The target, a Fic family protein from Bacillales: PPAPFFIKEEMKQLMIWYEQAETKKLHPVTRGAMLHAIFVGIHPFIDGNGRTSRLLLNLELMKAGFPPIVIKVEDRITYYEALDKAHTQKEYDDFINLVAGEVEDSLDLYLSTINKNI

The starting design, a 70-residue minibinder: QKEKEDIIEAFKLVYKLVKKIAKEIEKKLKKSGGSSKKARRRFKLILEMLKEAKEFLPKQEDKVEKKYEN

The predicted pose of the binder on its target:
Amino acid sequence: PPAPFFIKEEMKQLMIWYEQAETKKLHPVTRGAMLHAIFVGIHPFIDGNGRTSRLLLNLELMKAGFPPIVIKVEDRITYYEALDKAHTQKEYDDFINLVAGEVEDSLDLYLSTINKNI
Amino acid sequence: QKEKEDIIEAFKLVYKLVKKIAKEIEKKLKKSGGSSKKARRRFKLILEMLKEAKEFLPKQEDKVEKKYEN
Repeated sequence: PPAPFFIKEEMKQLMIWYEQAETKKLHPVTRGAMLHAIFVGIHPFIDGNGRTSRLLLNLELMKAGFPPIVIKVEDRITYYEALDKAHTQKEYDDFINLVAGEVEDSLDLYLSTINKNI
Repeated sequence: QKEKEDIIEAFKLVYKLVKKIAKEIEKKLKKSGGSSKKARRRFKLILEMLKEAKEFLPKQEDKVEKKYEN
């Protein structure tokens, strides 16, 4: 398949995007979600693209002080649909909202644990 | 052959990005002093993620080599 034919240029553009001042001003959840979605859409590896994209997302979240997240089993269909929309339509909002929800759920669980102890 | 080189270059760029972000996280955790159990737990998770990246990413290069071994 010809897809690897453009990988070098697409990866170069991803690195340029990551270093832009506008990208650095994004909310960390937005930036991490977009980094994940853009990388996995390029699909540069033979396998492990999903694992790598989730690693990149979680590193961005942890840089900003958020806990790492896990995509819940019940959210997997929404996850793949949001990524497909990001890849085919360049519309990232569904994926950003999914990631934001996972972060919020993780924080709510933490707050629930603290409230039990009070 | 060009495909092989492009995939390997992509791998190297990703590895560089992962190391850069991880180094920035390490700096922030050291400056914060790690005063709580949460700070120590986050540092441990970062180290585990870095260990996984160091083991996983080089294996991608081997997989490319095997695919184009004709």

The site combined a largely hydrophobic helical surface on the target (M11, M15, Y18, F39, L55, L56, L59 and M62) with the loop from H43 to G48. Charged target residues, including E19, D47, R51 and K63, bordered it. The binder laid two helices across this surface. Every structure and effect on binding described here came from a prediction model, so each is a plausible guess and none a measurement.

The first design, L57M/K63E, left predicted affinity about level with the start. On the binder's second helix, L57 had rested against target F45, and K63 had formed a salt bridge with target D47. A glutamate would be expected to repel that aspartate, but the variant could not be placed reliably, and the contacts did not explain the even result. The starting design remained the running best.

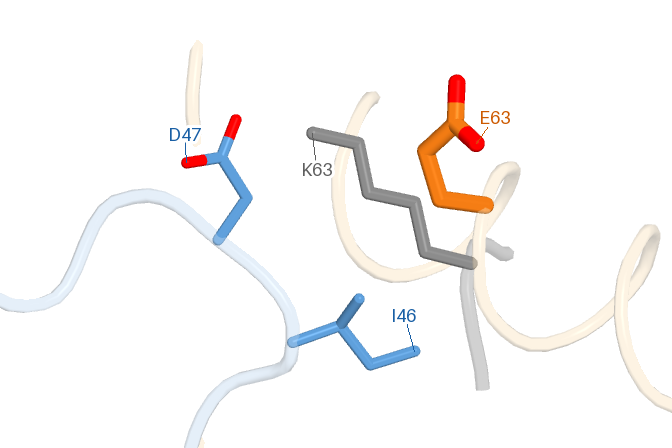
Binder mutation K63E near target I46 and D47, with the old side chain in gray, the new one in orange and target residues in blue. Throughout, dashed lines are the polar contacts of just the one model drawn; the description keeps to bonds found in a majority of the models.

A10G/L17I was predicted to diminish binding. Both positions lay on the first helix, where A10 had touched target M11 and P44, and L17 had nestled among target M15, Y18 and L56. The new pose was uncertain. Glycine removes a methyl group and loosens a helix, while isoleucine branches closer to the backbone than leucine, so either could have spoiled the fit.

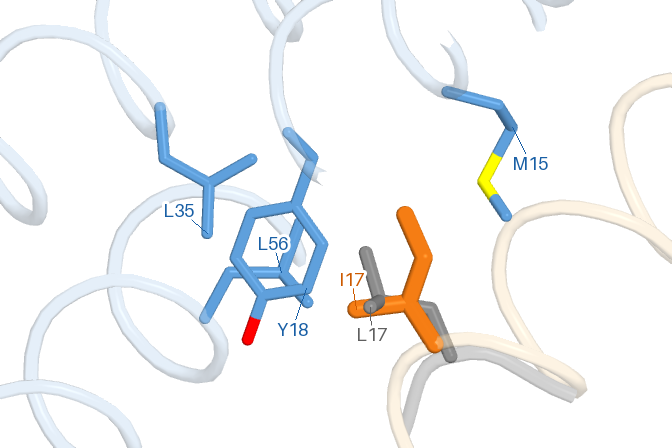
Binder mutation L17I with target M15, Y18, L35 and L56.

With E3F/D6Y/L13R, predicted affinity fell. Near the binder's N-terminus, E3 had leaned on target P4 and D6 on target K8, while L13 had covered target M11 and M15. No dependable pose emerged. Putting a charged arginine against methionines was a plausible cost, though it could not be separated from the two new aromatic rings.

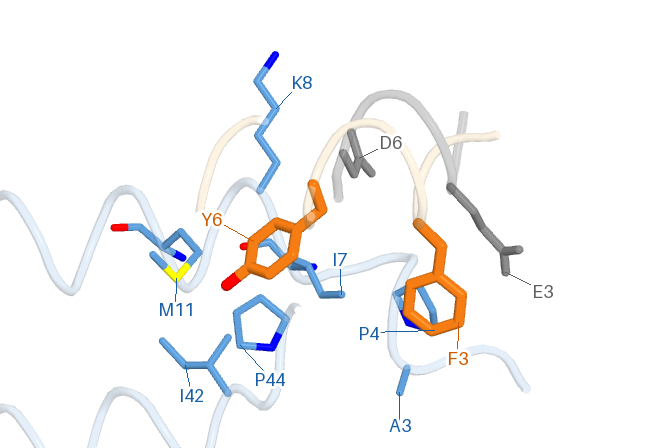
Binder mutations D6Y and E3F, laid onto the earlier design's pose, with target A3, P4, I7, K8, M11, I42 and P44.

The calculation disfavored K2T/L17N and left its placement unresolved. Binder K2 had only grazed target F5, whereas L17 had been well engaged with target M15, Y18 and L56. Asparagine's polar amide is a poor match for such greasy neighbors. Both replacements of L17 had now accompanied losses, suggesting that leucine's shape mattered along with its hydrophobicity, although neither was tested alone.

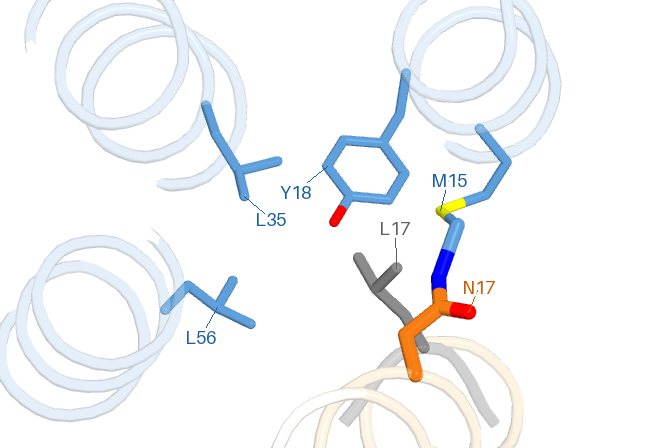
Binder mutation L17N with target M15, Y18, L35 and L56.

E3V/A53H/F56Y gave a predicted loss. Binder E3 had touched target P4, and on the second helix A53 had sat at the edge of target L55 while F56 lay against target G48 and R51. The larger histidine and the tyrosine's hydroxyl may have crowded this stretch, but there was no trustworthy pose to confirm it.

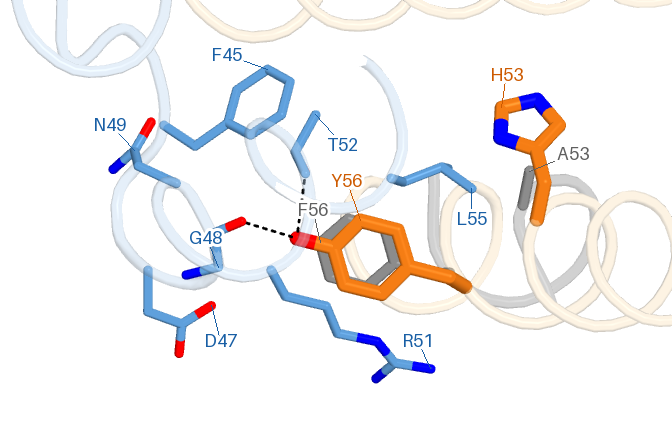
Binder mutations F56Y and A53H with target F45, D47, G48, N49, R51, T52 and L55.

K38M/E52D/Q60L, all on the second helix, was predicted to boost binding. M38 settled against target Y110 and I114, which the lysine had only brushed. D52 formed a salt bridge with target R51, where the longer glutamate had made little contact. L60 gave up glutamine's contact with target F45 and its hydrogen bond to the target D47 backbone, lying against D47 and G48 instead. Binder K20 also reached target Y18, and binder F56 reached target L55.

Added nonpolar contact and a better-placed charge probably outweighed the lost hydrogen bond, though the credit could not be divided. This design became the running best, and all three mutations were carried forward.

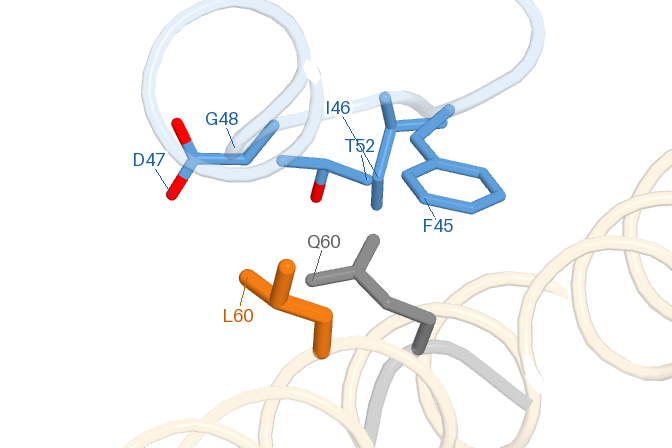
Binder mutation Q60L with target F45, I46, D47, G48 and T52.

Predicted affinity fell sharply with E24R/K37Q. Binder E24, on the first helix, had formed a salt bridge with target K63, while K37 had no lasting contact with the target. The variant's pose was unreliable, but the charge reversal was the likelier cause, since it would set a positive side chain beside a lysine.

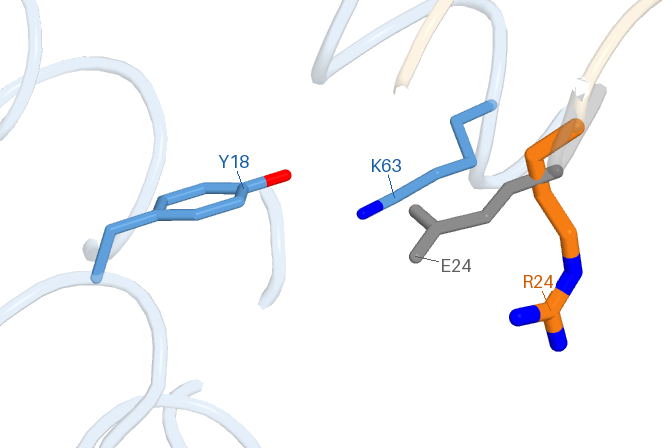
Binder mutation E24R with target Y18 and K63.

F11Y/K28V/D52Y brought a large predicted loss, with no settled pose. Binder F11 had rested on target F45, K28 had hydrogen-bonded to the backbone of target K63, and D52 had paired with target R51. Valine cannot donate a side-chain hydrogen bond, tyrosine lacks aspartate's charge, and a hydroxyl at position 11 might have lacked a partner. Any of these could have contributed.

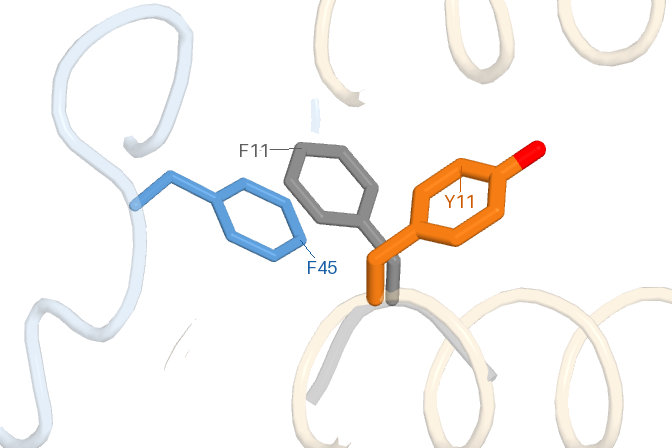
Binder mutation F11Y with target F45.

L13Y/I25Y/M38L was strongly disfavored by the calculation. Binder L13 had contacted target M11 and M15, I25 had touched target K63, and M38 had met target Y110 and I114. Bulky rings may not have fitted where the aliphatic side chains had, and leucine has less reach than methionine. The model could not position the variant with confidence, so these remained conjectures.

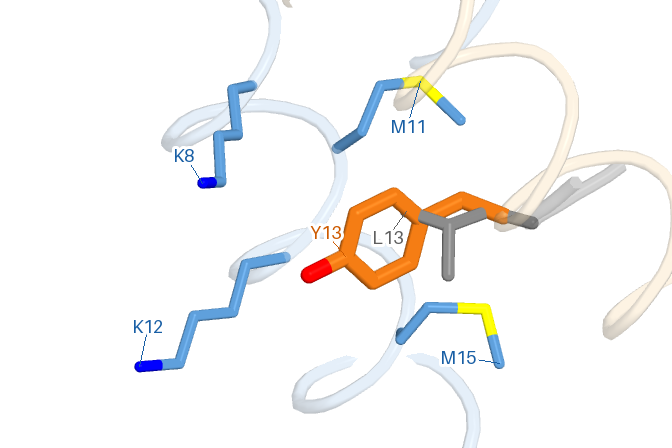
Binder mutation L13Y with target K8, M11, K12 and M15.

V18I/R41Y produced a predicted gain. On the first helix, I18 kept valine's contact with target L59 and extended to target L55. On the second, Y41 lay against target Y110, which arginine had scarcely reached. A close approach between the like charges of binder K20 and target K24 also disappeared in this model. Both mutations plausibly helped by covering more nonpolar surface, and both were kept in the new running best.

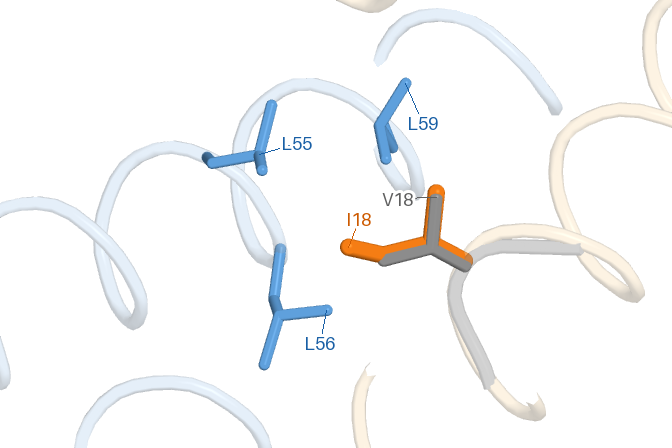
Binder mutation V18I with target L55, L56 and L59.

Predicted affinity rose with E3N/V14T. Binder N3 made only a glancing contact with target P4, less than glutamate had. T14, similar in shape to valine but bearing a hydroxyl, stayed against target F39 and F45. Elsewhere, binder E24 gained a hydrogen bond to target Y18. That bond may have helped, but the contacts at the mutated positions offered no clear explanation. The pair was carried forward in the running best.

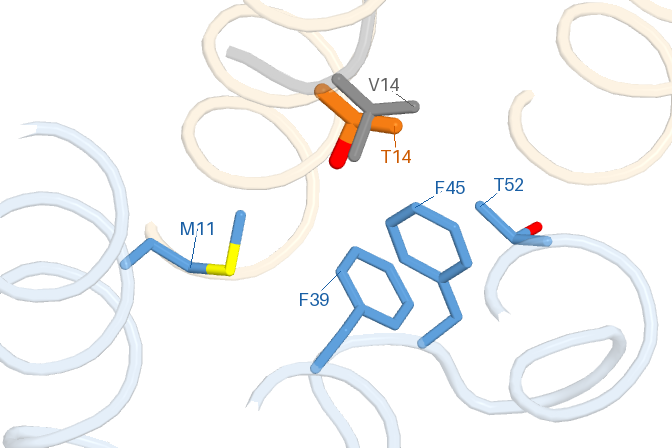
Binder mutation V14T with target M11, F39, F45 and T52.

D6Y/I25T/F56I was predicted to diminish binding greatly. Binder D6 had skimmed target P4, F5, I7 and K8, I25 had touched target K63, and F56 had spread across target R51 and L55. The new arrangement was uncertain. A flat ring can cover an arginine and a neighboring leucine in a way that compact isoleucine may not, making position 56 one candidate.

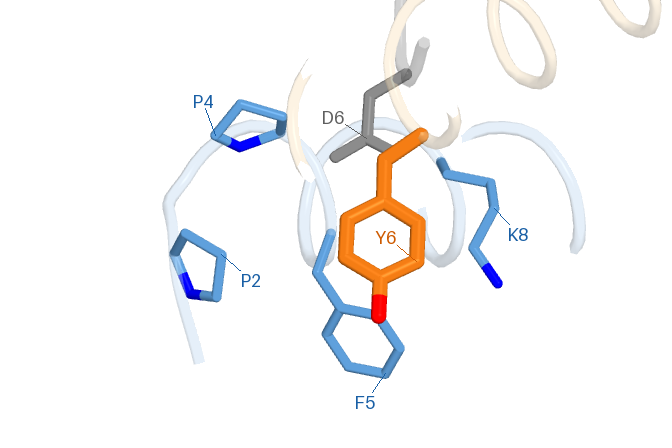
Binder mutation D6Y with target P2, P4, F5 and K8.

For D6Y/F56I/L60N, the predicted loss was also large, and the pose again doubtful. This design retained binder I25 but swapped L60, which had lain on target D47 and G48, for a polar residue. I25T was therefore not required for a steep drop, while D6Y and F56I both remained possible causes.

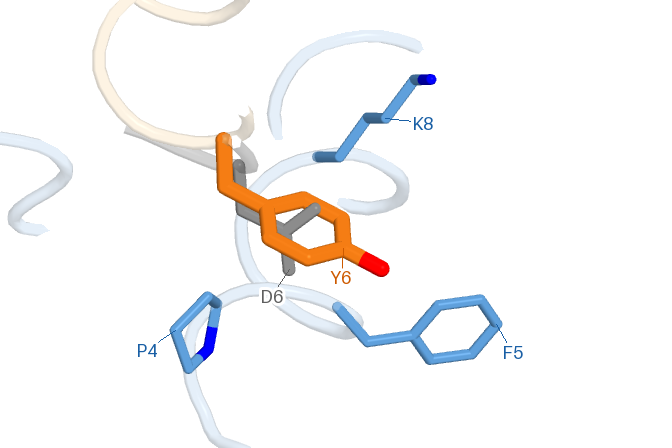
Binder mutation D6Y with target P4, F5 and K8.

The calculation heavily disfavored D6Y/I25T. Binder Y6 pressed against target P4, F5 and K8, and T25 touched target M62 and K63 while hydrogen-bonding to the target L59 backbone. Binder N3 and I7 gained contacts near the target's N-terminus, and binder R42 bonded to the backbone of target G65. However, binder A10 left target P44, E24 no longer lay against target K63, and L50 left target L59. The binder seemed to have shifted, trading established contacts for less useful ones, even with its F56 intact.

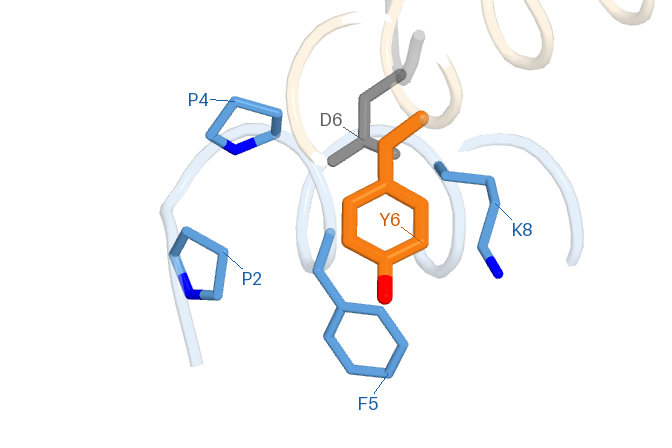
Binder mutation D6Y with target P2, P4, F5 and K8.

F11G/K54G sent predicted affinity far down, and no credible pose was found. Binder K54 had no consistent partner on the target, but F11 had rested against target F45. Removing that ring would leave a hydrophobic gap, and a glycine in each helix could also have destabilized the binder itself.

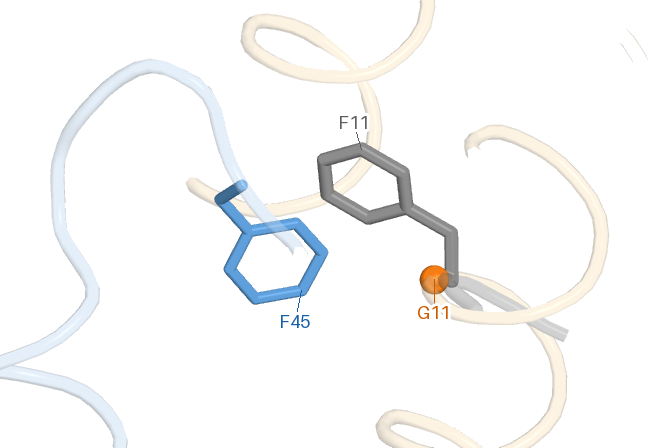
Binder mutation F11G with target F45.

A large predicted loss followed D52E/F56I. Binder D52 had formed the salt bridge to target R51, and F56 had covered target R51 and L55, but neither replacement held a stable contact. Binder L50 also came away from target L59. A hydrogen bond from binder K28 to the target K63 backbone and a contact from binder L60 to target F45 did not compensate. Glutamate had engaged R51 poorly in the starting design too, suggesting that side-chain length mattered as well as charge.

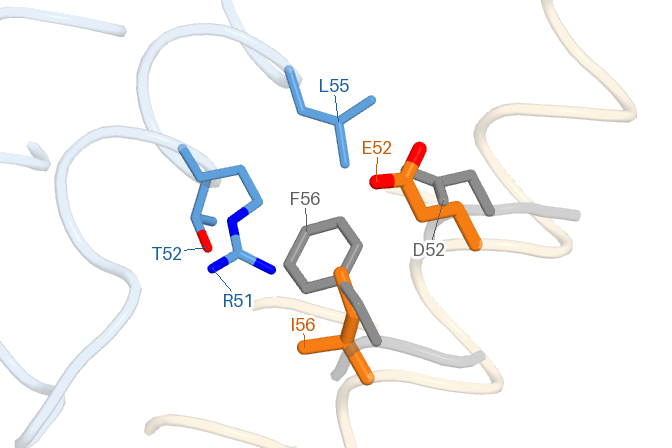
Binder mutations F56I and D52E with target R51, T52 and L55.

I25T/F56I/L60N was predicted to diminish binding substantially. Binder T25 again bonded to the target L59 backbone and touched target M62 and K63. I56 kept target R51 but lost L55, while N60 touched target F45 and hydrogen-bonded to the backbone of I46 and D47. Binder I7, A10 and F11 picked up contacts with target P4, I7 and P44, respectively.

As with D6Y/I25T, binder A10, E24 and L50 lost their packing against target P44, K63 and L59, hinting that the shared threonine promoted the shift. The new hydrogen bonds apparently did not repay the lost packing, perhaps because polar groups must shed water to form them.

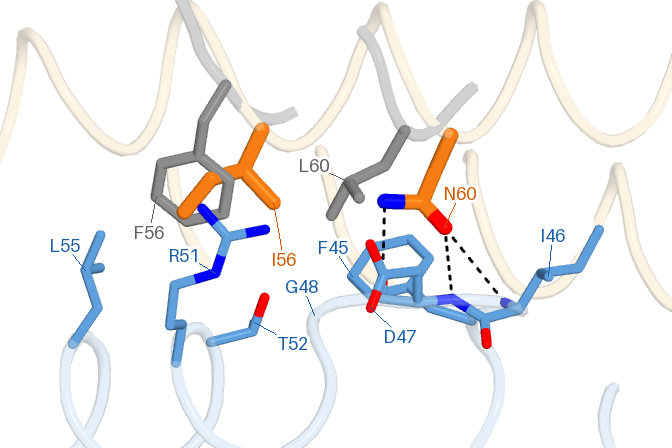
Binder mutations L60N and F56I with target F45, I46, D47, G48, R51, T52 and L55.

With Q1I/F11L, predicted affinity dropped steeply. Binder I1 made firmer contact with target P4 than glutamine had, and L11 still touched target F45. On the other helix, binder F56 moved from target L55 toward G48, L60 reached target F45, and L50 lost target L59. The smaller leucine may have let the helices settle differently. Tyrosine, glycine and leucine at position 11 had all appeared in disfavored designs, consistent with a specific fit for phenylalanine.

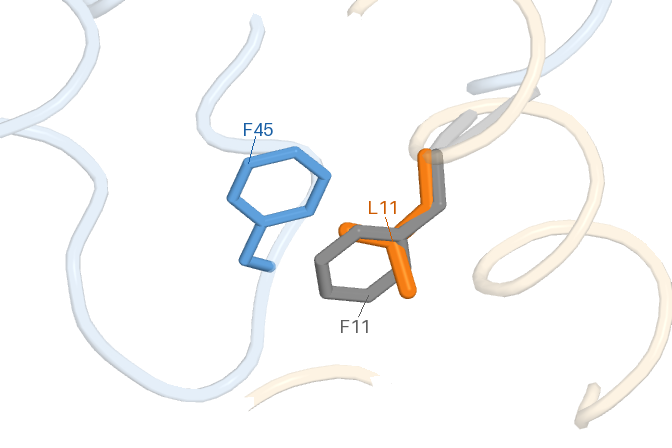
Binder mutation F11L with target F45.

I25T/L60N was strongly disfavored by the calculation, and its pose was undetermined. It put polar side chains where binder I25 had met target K63 and binder L60 had met target D47 and G48. Because binder D6 and F56 were unchanged, this pair was enough for a large predicted loss, though neither mutation was isolated.

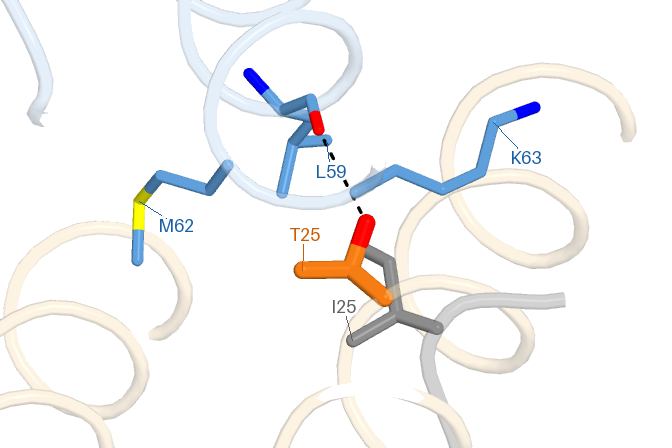
Binder mutation I25T with target L59, M62 and K63.

The best design overall carried E3N/V14T/V18I/K38M/R41Y/E52D/Q60L. It was predicted to bind far better than the start, with a confidently modelled interface.

Its sequence: QKNKEDIIEAFKLTYKLIKKIAKEIEKKLKKSGGSSKMARYRFKLILEMLKDAKEFLPKLEDKVEKKYEN

In the final model, binder K2 also hydrogen-bonded to the backbone of target H43 and F45. The contacts seen earlier for binder I18 and Y41 were not evident, and binder K20 again lay near target K24, so those explanations for the gain from V18I/R41Y remained tentative.

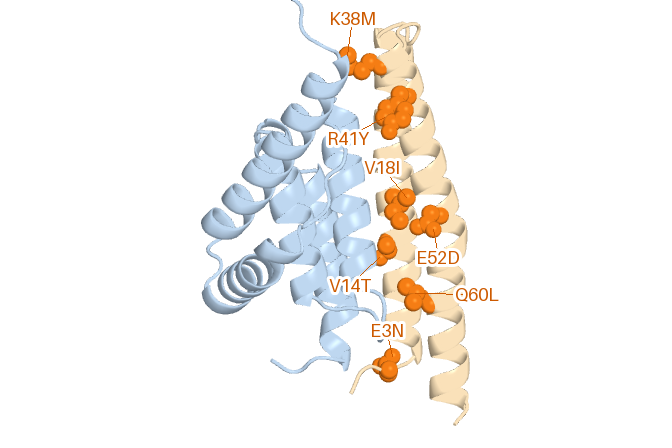
The whole final complex, with the target in pale blue, the binder in pale orange and side chains that differ from the start as orange spheres.

Against this target, the predictions favored a closely fitted hydrophobic core. On the binder's first helix, that meant a small A10 by target P44, phenylalanine at 11 and a compact threonine at 14 against target F45, leucines at 13 and 17 over target M11, M15 and Y18, and isoleucines at 21 and 25 by target L59 and K63. On the second helix, it meant methionine at 38 by target Y110, nonpolar L45, I46, M49 and L50 around target L59 and M62, an aromatic F56 across target R51 and L55, and leucine at 60 against the target loop. At the rim, the favored design paired binder K20 with target E19, binder E24 with target K63, the short binder D52 with target R51, and binder K63 with target D47, although reversing that last charge brought no clear penalty.

The predictions argued against a positive charge at binder position 24, glycines in the helices, tyrosine at 6, bulky replacements at 13 and 25, polar ones at 17, 25 and 60, and altering either phenylalanine at 11 or 56. Since every mutation came with others, these were trends across designs. New hydrogen bonds or peripheral contacts were not favored when they came at the expense of the existing packing.